Designing a minibinder against an ArsC family protein

The target is an ArsC family protein from Flavobacteriales.

Target sequence: MITILHNNRCGKSRAALQFLESKGLQFEVRNYLENPLSEVEIEDLLSKLDTSIHNIIRKNEDLWKENFSETTYSDSGLVSILANYPKLLQRPIVIKDNKAIIAREIEKLEKFL

Starting binder sequence: QNFPFTAQELVDMRIAIAGLIEGKKERKRKVPEGSRASIRLQAEIEELRAMSRGVKRQLDAVHAAQ

A model of the two together, with the target as the first chain:
């Protein structure tokens, strides 16, 4: 099963979606801004990514810079922030079985699949 | 330890205050600049920011004690 965590207003997210379609793959689309990931789902996602939570938070967002920067958070605190503010989640993310990748480069997505 | 709130409770307060600020900022964008509504919303935002800075100071103190 393949799932894409998708934001249709993001060019890289649309490119990843179009790539999956072009390969004829069966996949599900999670519009994570409309259907946010719970804390449990974020923790599960992190177990499938080989990266820290710091690499999946969009720290260039004004929301982050204005409200959450300048303080160190535990991993559980960052999970809570992401669950409450899904626009801070890096995208797109493609999940395949027990692995996941931040799929912002088509070459990396192709190799992941 | 003499902290009235746990680290997680303080994070939850920061999260809640951020939501209130963002909501008021969105409403302020929909009213004329300089209007009574805009001035009132800005004052409310500043009050929330001050509240959040107080929560941040408590959170930093909890972390420094660990």
């Amino acid at each position: 099963m393949i799932t894409i965590l998708h934001n249709n207003r993001c060019g890289k997210s649309r490119a990843a979606l179009q790539f999956l379609e072009s390969k004829g793959l069966q996949f599900e689309v999670r519009n994570y801004l409309e259907n946010p990931l719970s804390e449990v789902e974020i923790e599960d996602l992190l177990s499938k990514l080989d990266t820290s939570i710091h690499n999946i938070i969009r720290k260039n967002e004004d929301l982050w810079k204005e409200n959450f920067s300048e303080t160190t958070y535990s991993d559980s605190g960052l999970v809570s922030i992401l669950a409450n503010y899904p626009k801070l989640l890096q995208r797109p993310i493609v999940i395949k079985d027990n692995k996941a990748i931040i799929a912002r480069e088509i070459e990396k997505l192709e190799k992941f699949l | 330890q003499n902290f009235p709130f746990t680290a997680q409770e303080l994070v939850d307060m920061r999260i809640a205050i951020a939501g209130l600020i963002e909501g008021k900022k969105e409403r302020k964008r929909k009213v004329p600049e300089g209007s009574r509504a805009s001035i009132r919303l800005q004052a409310e935002i500043e009050e929330l920011r001050a509240m959040s800075r107080g929560v941040k100071r408590q959170l930093d103190a909890v972390h420094a004690a660990q």

All structures and binding effects described here were computed, not measured.

Step 1. Benchmarked against the starting design, our first baseline, the Ala18Asp + Leu59Val variant ranked far lower for predicted binding. Ala18, on the binder's first helix, had nestled against target Asn67, Phe68 and Tyr85, while Leu59, on its second helix, had rested on target Tyr73. The variant could not be placed reliably on the target. A charge beside aromatic rings may have been costly, but so may the shorter reach of valine.

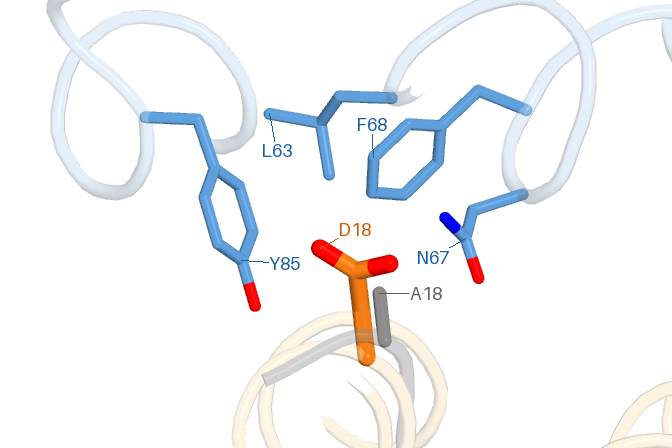
Ala18Asp laid onto the earlier design's pose near target Asn67, Phe68 and Tyr85, with the old side chain gray, the new one orange and target residues blue. In every panel, a dashed line is a polar contact in that particular model; the description keeps to bonds found in a majority of the models.

Step 2. With Ala18Pro + Lys56Arg, the baseline was expected to remain by far the better binder. Again no dependable complex emerged. Binder Lys56 had lain against target Glu70, and arginine kept its charge. Proline seemed the likelier problem, since it lacks the backbone NH that a helix needs for hydrogen bonding.

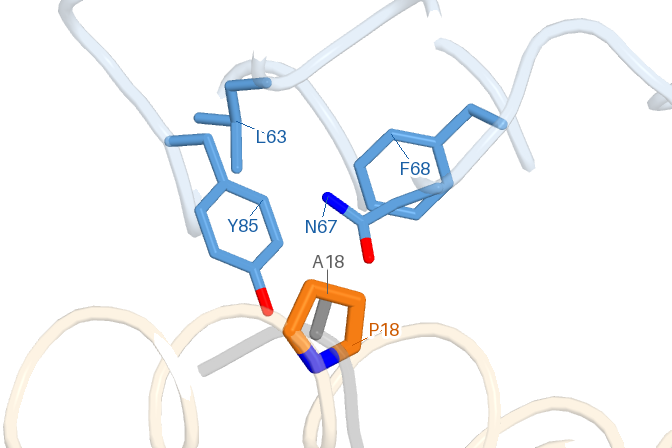
Ala18Pro with target Leu63, Asn67, Phe68 and Tyr85.

Step 3. Leu59Tyr + Asp60Leu appeared highly unfavorable to predicted binding. Tyrosine spread beyond the original contact with target Tyr73, reaching Thr71 and Thr72 and hydrogen bonding to the Thr72 backbone, while binder His63 lost its own bond to that backbone. Leu60, like the aspartate before it, only grazed target Thr71. The contacts did not explain so large a drop.

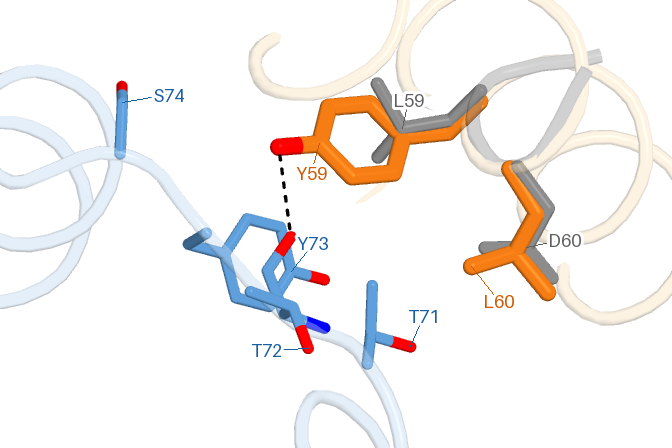
Leu59Tyr + Asp60Leu with target Thr71, Thr72, Tyr73 and Ser74.

Step 4. Of the baseline and the Arg14Lys + Gln58Met variant, the better predicted binder was the variant. On the binder's first helix, Lys14 kept arginine's hydrogen bond to the backbone of target Asn67 and also settled against target Phe68. Position 58 had no lasting target contact before or after. Lysine's hydrocarbon stem meeting the ring was a plausible source of the gain, though the mutations were not tested separately. Both were carried into the new baseline.

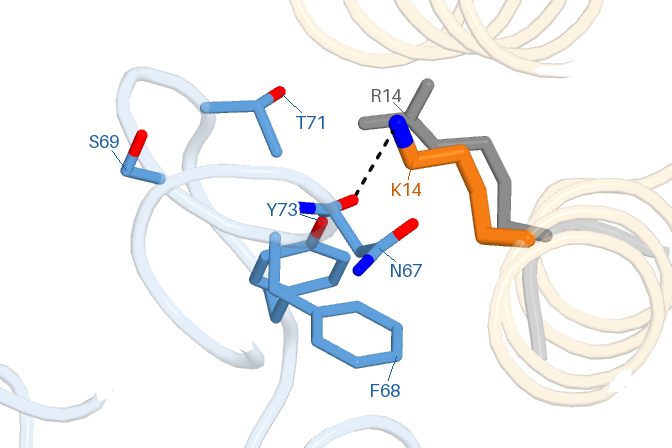
Arg14Lys with target Asn67, Phe68, Ser69, Thr71 and Tyr73.

Step 5. The Arg49Lys + Gly54Ala variant ranked about level with the baseline for predicted binding. Arg49, on the binder's second helix, had formed a salt bridge with target Glu66, which lysine only brushed. Neither glycine nor alanine at 54 engaged the target steadily. The salt bridge therefore seemed to contribute little, and the baseline stayed.

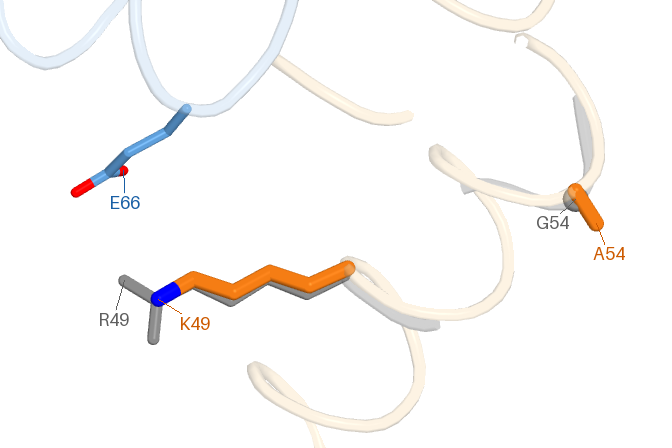
Arg49Lys + Gly54Ala with target Glu66.

Step 6. Ile15Leu + Arg49Phe was predicted to leave the baseline much the better binder. Leu15 kept isoleucine's contacts with target Phe68, Ser80, Ile81, Asn84 and Tyr85, including the backbone hydrogen bond to Tyr85. Phe49 leaned on target Glu66 in place of the salt bridge. Elsewhere, binder Lys56 lost its bond to the target's Glu70 backbone and its contact with Thr71. Binder Asp60 lost a hydrogen bond it had been making to that threonine, which binder Leu59 now touched. The second helix may have shifted, though either mutation could have been responsible.

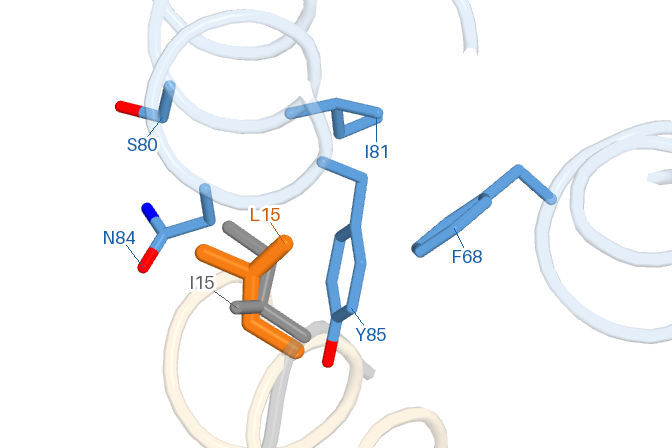
Ile15Leu with target Phe68, Ser80, Ile81, Asn84 and Tyr85.

Step 7. Placed in the baseline, Ile15Leu + Lys25His seemed very unfavorable to computed binding. This time Leu15 lost touch with target Ser80. His25 lay against target Glu66 and hydrogen bonded to it, replacing lysine's salt bridge. Binder Leu59 again reached target Thr71 as binder Asp60 let go of it. Two large drops sharing Leu15 suggested that this site favored isoleucine's shape, branched close to the backbone, although leucine was never tried alone.

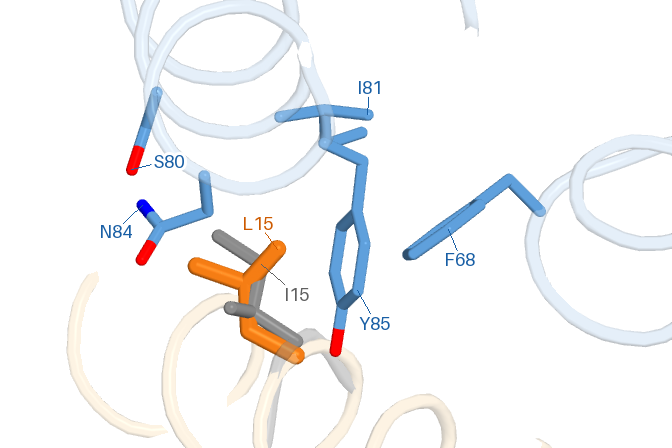
Ile15Leu beside target Phe68, Ser80, Ile81, Asn84 and Tyr85.

Step 8. Between the baseline and the Gly19Leu + Asp60Asn variant, the prediction favored the baseline. Leu19 preserved glycine's backbone hydrogen bond to target Tyr85, and Asn60 preserved the bond to target Thr71. Binder Lys56 traded its bond to the backbone of target Glu70 for a salt bridge with the same residue. Leucine added bulk without finding a new partner, but the contacts offered no clear cause for the decline.

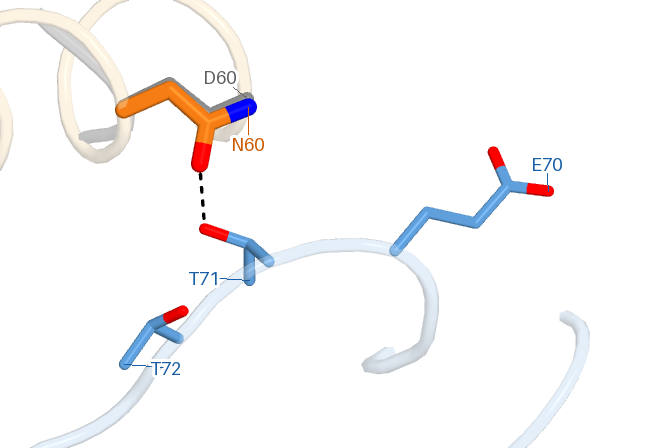
Asp60Asn with target Glu70, Thr71 and Thr72.

Step 9. Set against the baseline, the Ala18Glu + Leu59Phe variant ranked far lower for predicted binding. Its position on the target was too uncertain to read contacts from. Glutamate brought charge and length to alanine's spot beside target Phe68 and Tyr85, while phenylalanine enlarged the residue facing target Tyr73. Both mutations resembled earlier ones that had accompanied large losses.

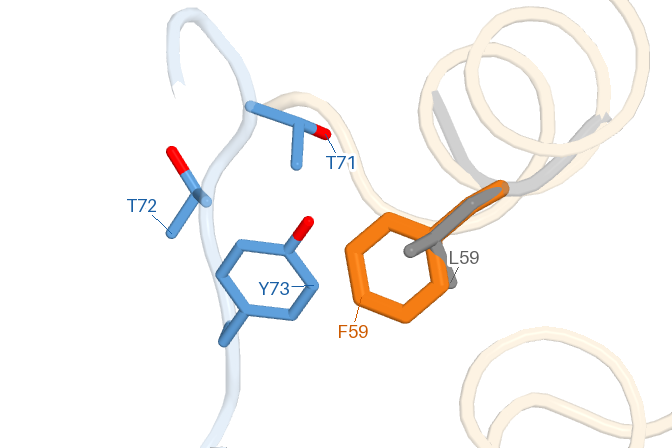
Leu59Phe laid onto the earlier design's pose near target Thr71, Thr72 and Tyr73.

Step 10. If Lys14His + Ala18Arg went ahead, the baseline was expected to outperform the result by a wide margin. No trustworthy binding arrangement was found. Both original binder residues had touched target Asn67 and Phe68, so the pair altered the same patch from neighboring helical turns. A positive charge at 18 fared no better than a negative one, hinting that the site lacked room or tolerated polar groups poorly.

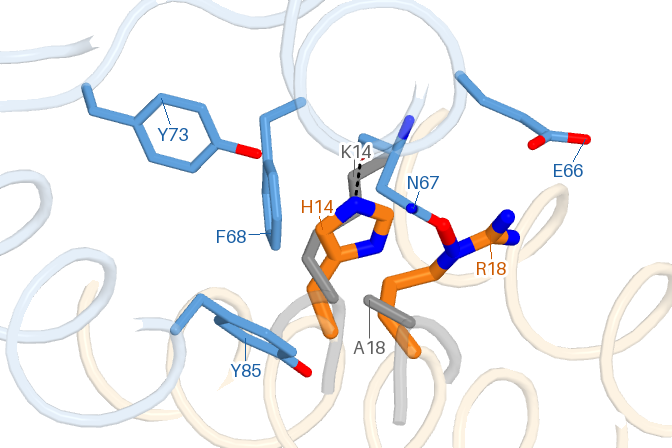
Lys14His + Ala18Arg with target Glu66, Asn67, Phe68, Tyr73 and Tyr85.

Step 11. Val11Asn + Ala18Ser looked strongly unfavorable to predicted binding. Binder Val11 had sat against target Tyr73 and Gly77, and the variant had no well-defined placement. Serine is scarcely larger than alanine, so crowding was a less convincing explanation here. Both mutations put polar groups at formerly nonpolar contacts, where they may have had to shed water without gaining hydrogen bonds in return.

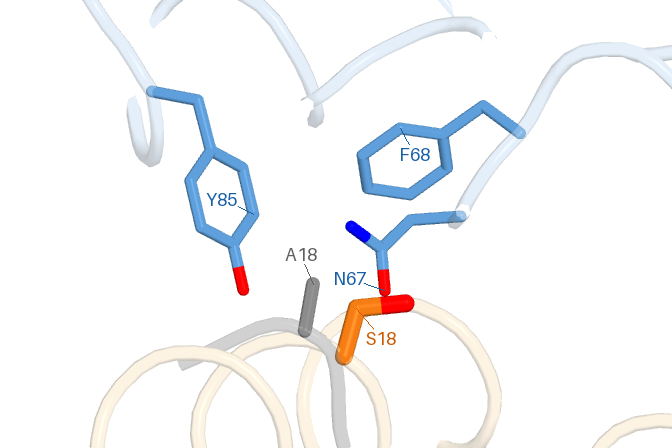
Ala18Ser with target Asn67, Phe68 and Tyr85.

Step 12. Of the baseline and the Gln8Ser + Arg49Gln variant, neither was clearly the better predicted binder. In this baseline, binder Gln8 only skimmed target Ser76, Gly77 and Ser80, and the shorter serine made no consistent contact. Gln49 gave up the salt bridge and hardly reached target Glu66. Both contacts appeared dispensable, and the baseline was kept.

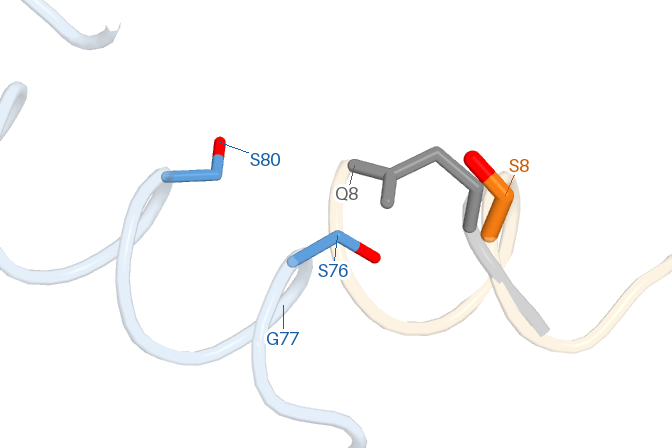
Gln8Ser with target Ser76, Gly77 and Ser80.

Step 13. Benchmarked against the baseline, the Asp12Asn + Lys14Ile variant ranked far higher for predicted binding. Ile14 gave up the hydrogen bond to the backbone of target Asn67 but stayed against target Phe68. Position 12 remained without a steady partner. Around them, binder Glu22 gained a hydrogen bond to target Asn67, and binder Ile15 lost contact with Phe68. Binder Lys56 left target Glu70 to bond with the target backbone at Asn67 and Ser69. A nonpolar residue at 14 may have suited the ring while freeing that backbone for Lys56. Both mutations joined the baseline.

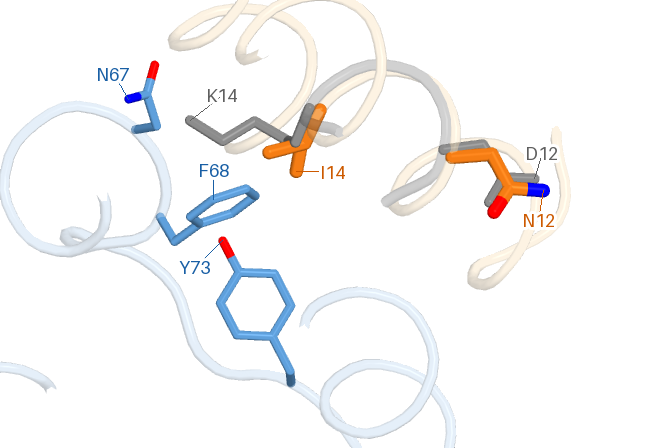
Asp12Asn + Lys14Ile with target Asn67, Phe68 and Tyr73.

Step 14. With Ile14Arg + Met58Gln, the new baseline was predicted to stay well ahead. Arg14 reclaimed the backbone of target Asn67 and lost the Phe68 contact, while position 58 still had no steady partner. The new bonds from binder Glu22 and Lys56 vanished, and older contacts returned, joining binder Ile15, Lys56 and His63 to target Phe68, Glu70 and Thr72, respectively. This variant was simply the starting design plus Asp12Asn, so that mutation alone could not deliver the gains. The reversal supported the idea that a long cation at 14 competed with Lys56.

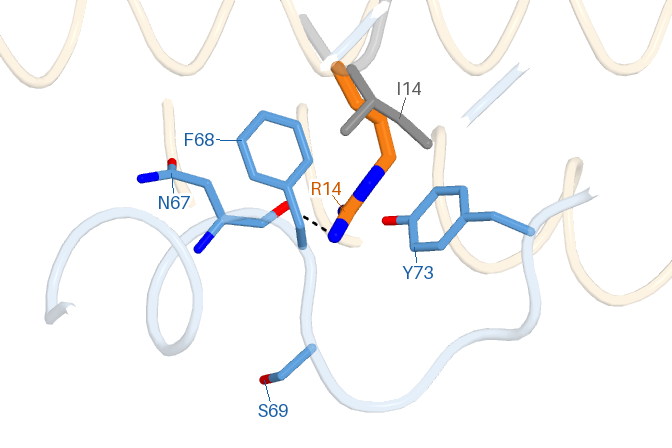
Ile14Arg with target Asn67, Phe68, Ser69 and Tyr73.

Step 15. Ala18Leu + Arg49Lys seemed highly unfavorable to modelled binding. Leu18 still touched target Asn67, Phe68 and Tyr85, but binder Ile15 and Gly19 lost their backbone hydrogen bonds to Tyr85, and Ile15 no longer lay against its ring. Lys49 disengaged from target Glu66, while binder Gln8 picked up a bond to target Ser76. Since Lys49 had been tolerated in step 5, the likelier cause was leucine's bulk wedging the helix away from Tyr85.

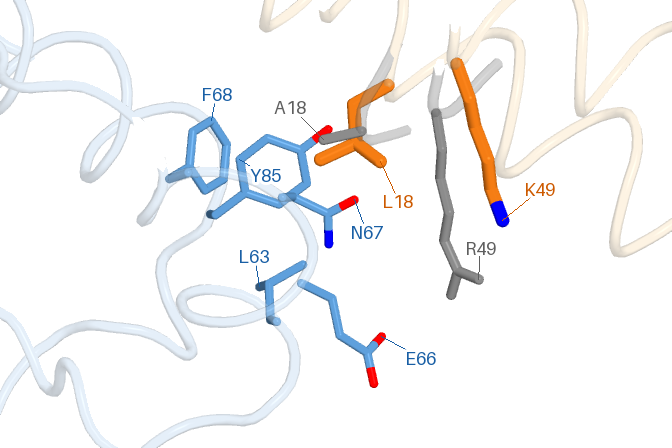
Ala18Leu + Arg49Lys with target Leu63, Glu66, Asn67, Phe68 and Tyr85.

Step 16. Of the baseline and the Ala18Glu + Glu22Tyr variant, the baseline was by far the better predicted binder. Binder Glu22 had rested on target Leu63 and bonded to Asn67, despite sitting near the like charge of Glu66. Tyrosine removed that charge, but no reliable complex was obtained. Because Glu18 had accompanied the same result in step 9, this said little about position 22.

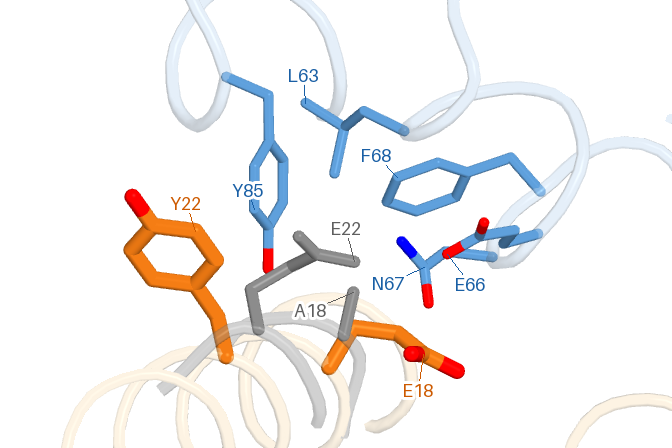
Ala18Glu + Glu22Tyr with target Leu63, Glu66, Asn67, Phe68 and Tyr85.

Step 17. The Leu10Tyr + Ile14Leu variant ranked roughly equal to the baseline for predicted binding. Leu14 kept the contact with target Phe68 and extended to Tyr73, while position 10 stayed out of steady contact. Binder Val11 reached target Ile81, and binder Ile15 and Lys56 touched Phe68, but binder Glu22 lost its bond to target Asn67. Position 14 seemed to accept either branched nonpolar side chain. The baseline was unchanged.

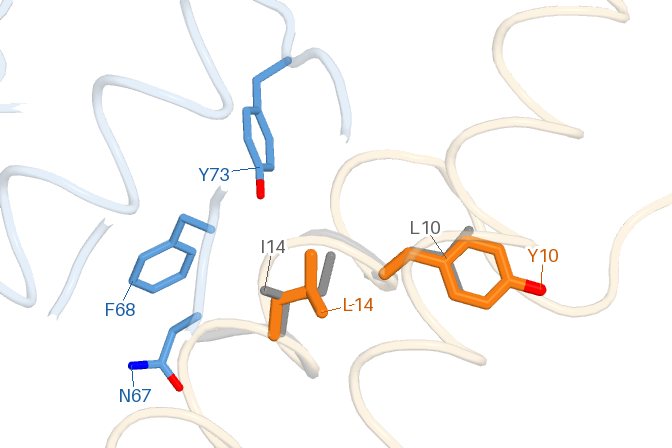
Leu10Tyr + Ile14Leu with target Asn67, Phe68 and Tyr73.

Step 18. Ile15Pro + Leu59Phe was expected to leave the baseline far stronger as a binder. The variant could not be positioned with any certainty. Proline probably distorted the first helix just where Ile15 had met target Ser80, Ile81, Asn84 and Tyr85. Phe59, replacing the leucine against target Tyr73, had also appeared in step 9, so it may have shared the blame.

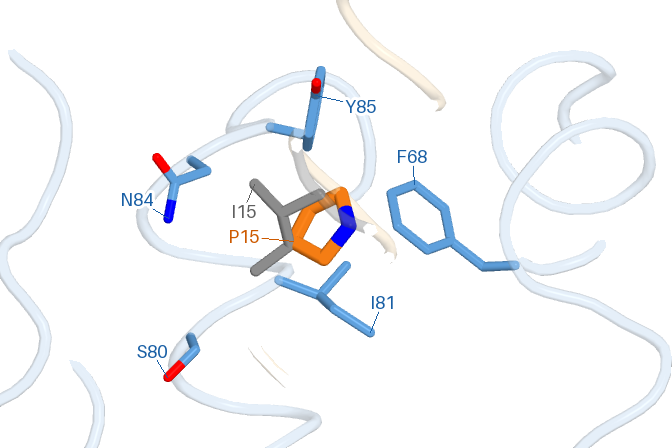
Ile15Pro laid onto the earlier design's pose near target Phe68, Ser80, Ile81, Asn84 and Tyr85.

The best design overall came from step 13 and differed from the start by Asp12Asn + Arg14Ile + Gln58Met. Its predicted binding was far better than the starting design's, and its interface was modelled with confidence.

Final binder sequence: QNFPFTAQELVNMIIAIAGLIEGKKERKRKVPEGSRASIRLQAEIEELRAMSRGVKRMLDAVHAAQ

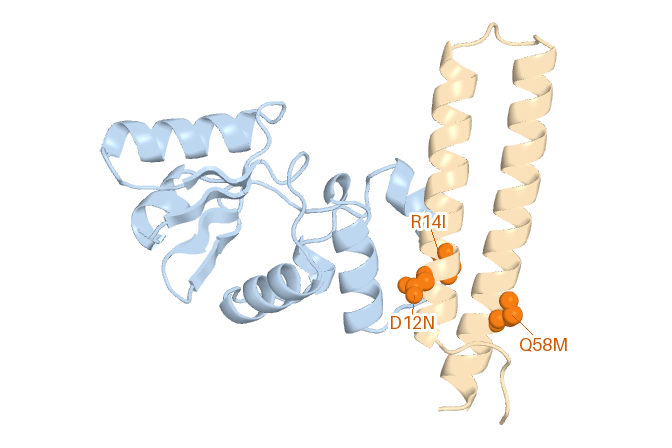
The final complex, with the target pale blue, the binder pale orange and side chains that differ from the start as orange spheres.

For this target, the predictions favored a closely fitted, mostly nonpolar first helix against target Phe68, Tyr73, Ile81 and Tyr85. On the binder, that meant valine at 11, isoleucine or leucine at 14, isoleucine at 15, alanine at 18 and glycine at 19, with the backbone at 15 and 19 close enough to hydrogen bond to target Tyr85. Along the second helix, they favored Lys56 bonding to the target backbone at Asn67 and Ser69, Leu59 against target Tyr73, and Asp60 bonding to target Thr71. Binder Glu22 and Lys25 supplied polar contacts with target Asn67 and Glu66, though their value was less certain, and binder positions 8, 10, 49 and 54 tolerated some change.

Because mutations came in pairs, the recurring patterns were the safest guide. The predictions argued against larger, polar or charged residues at binder position 18, proline in the first helix, leucine at 15, aromatic rings at 59, and a long positive side chain at 14 where a nonpolar one could sit against target Phe68.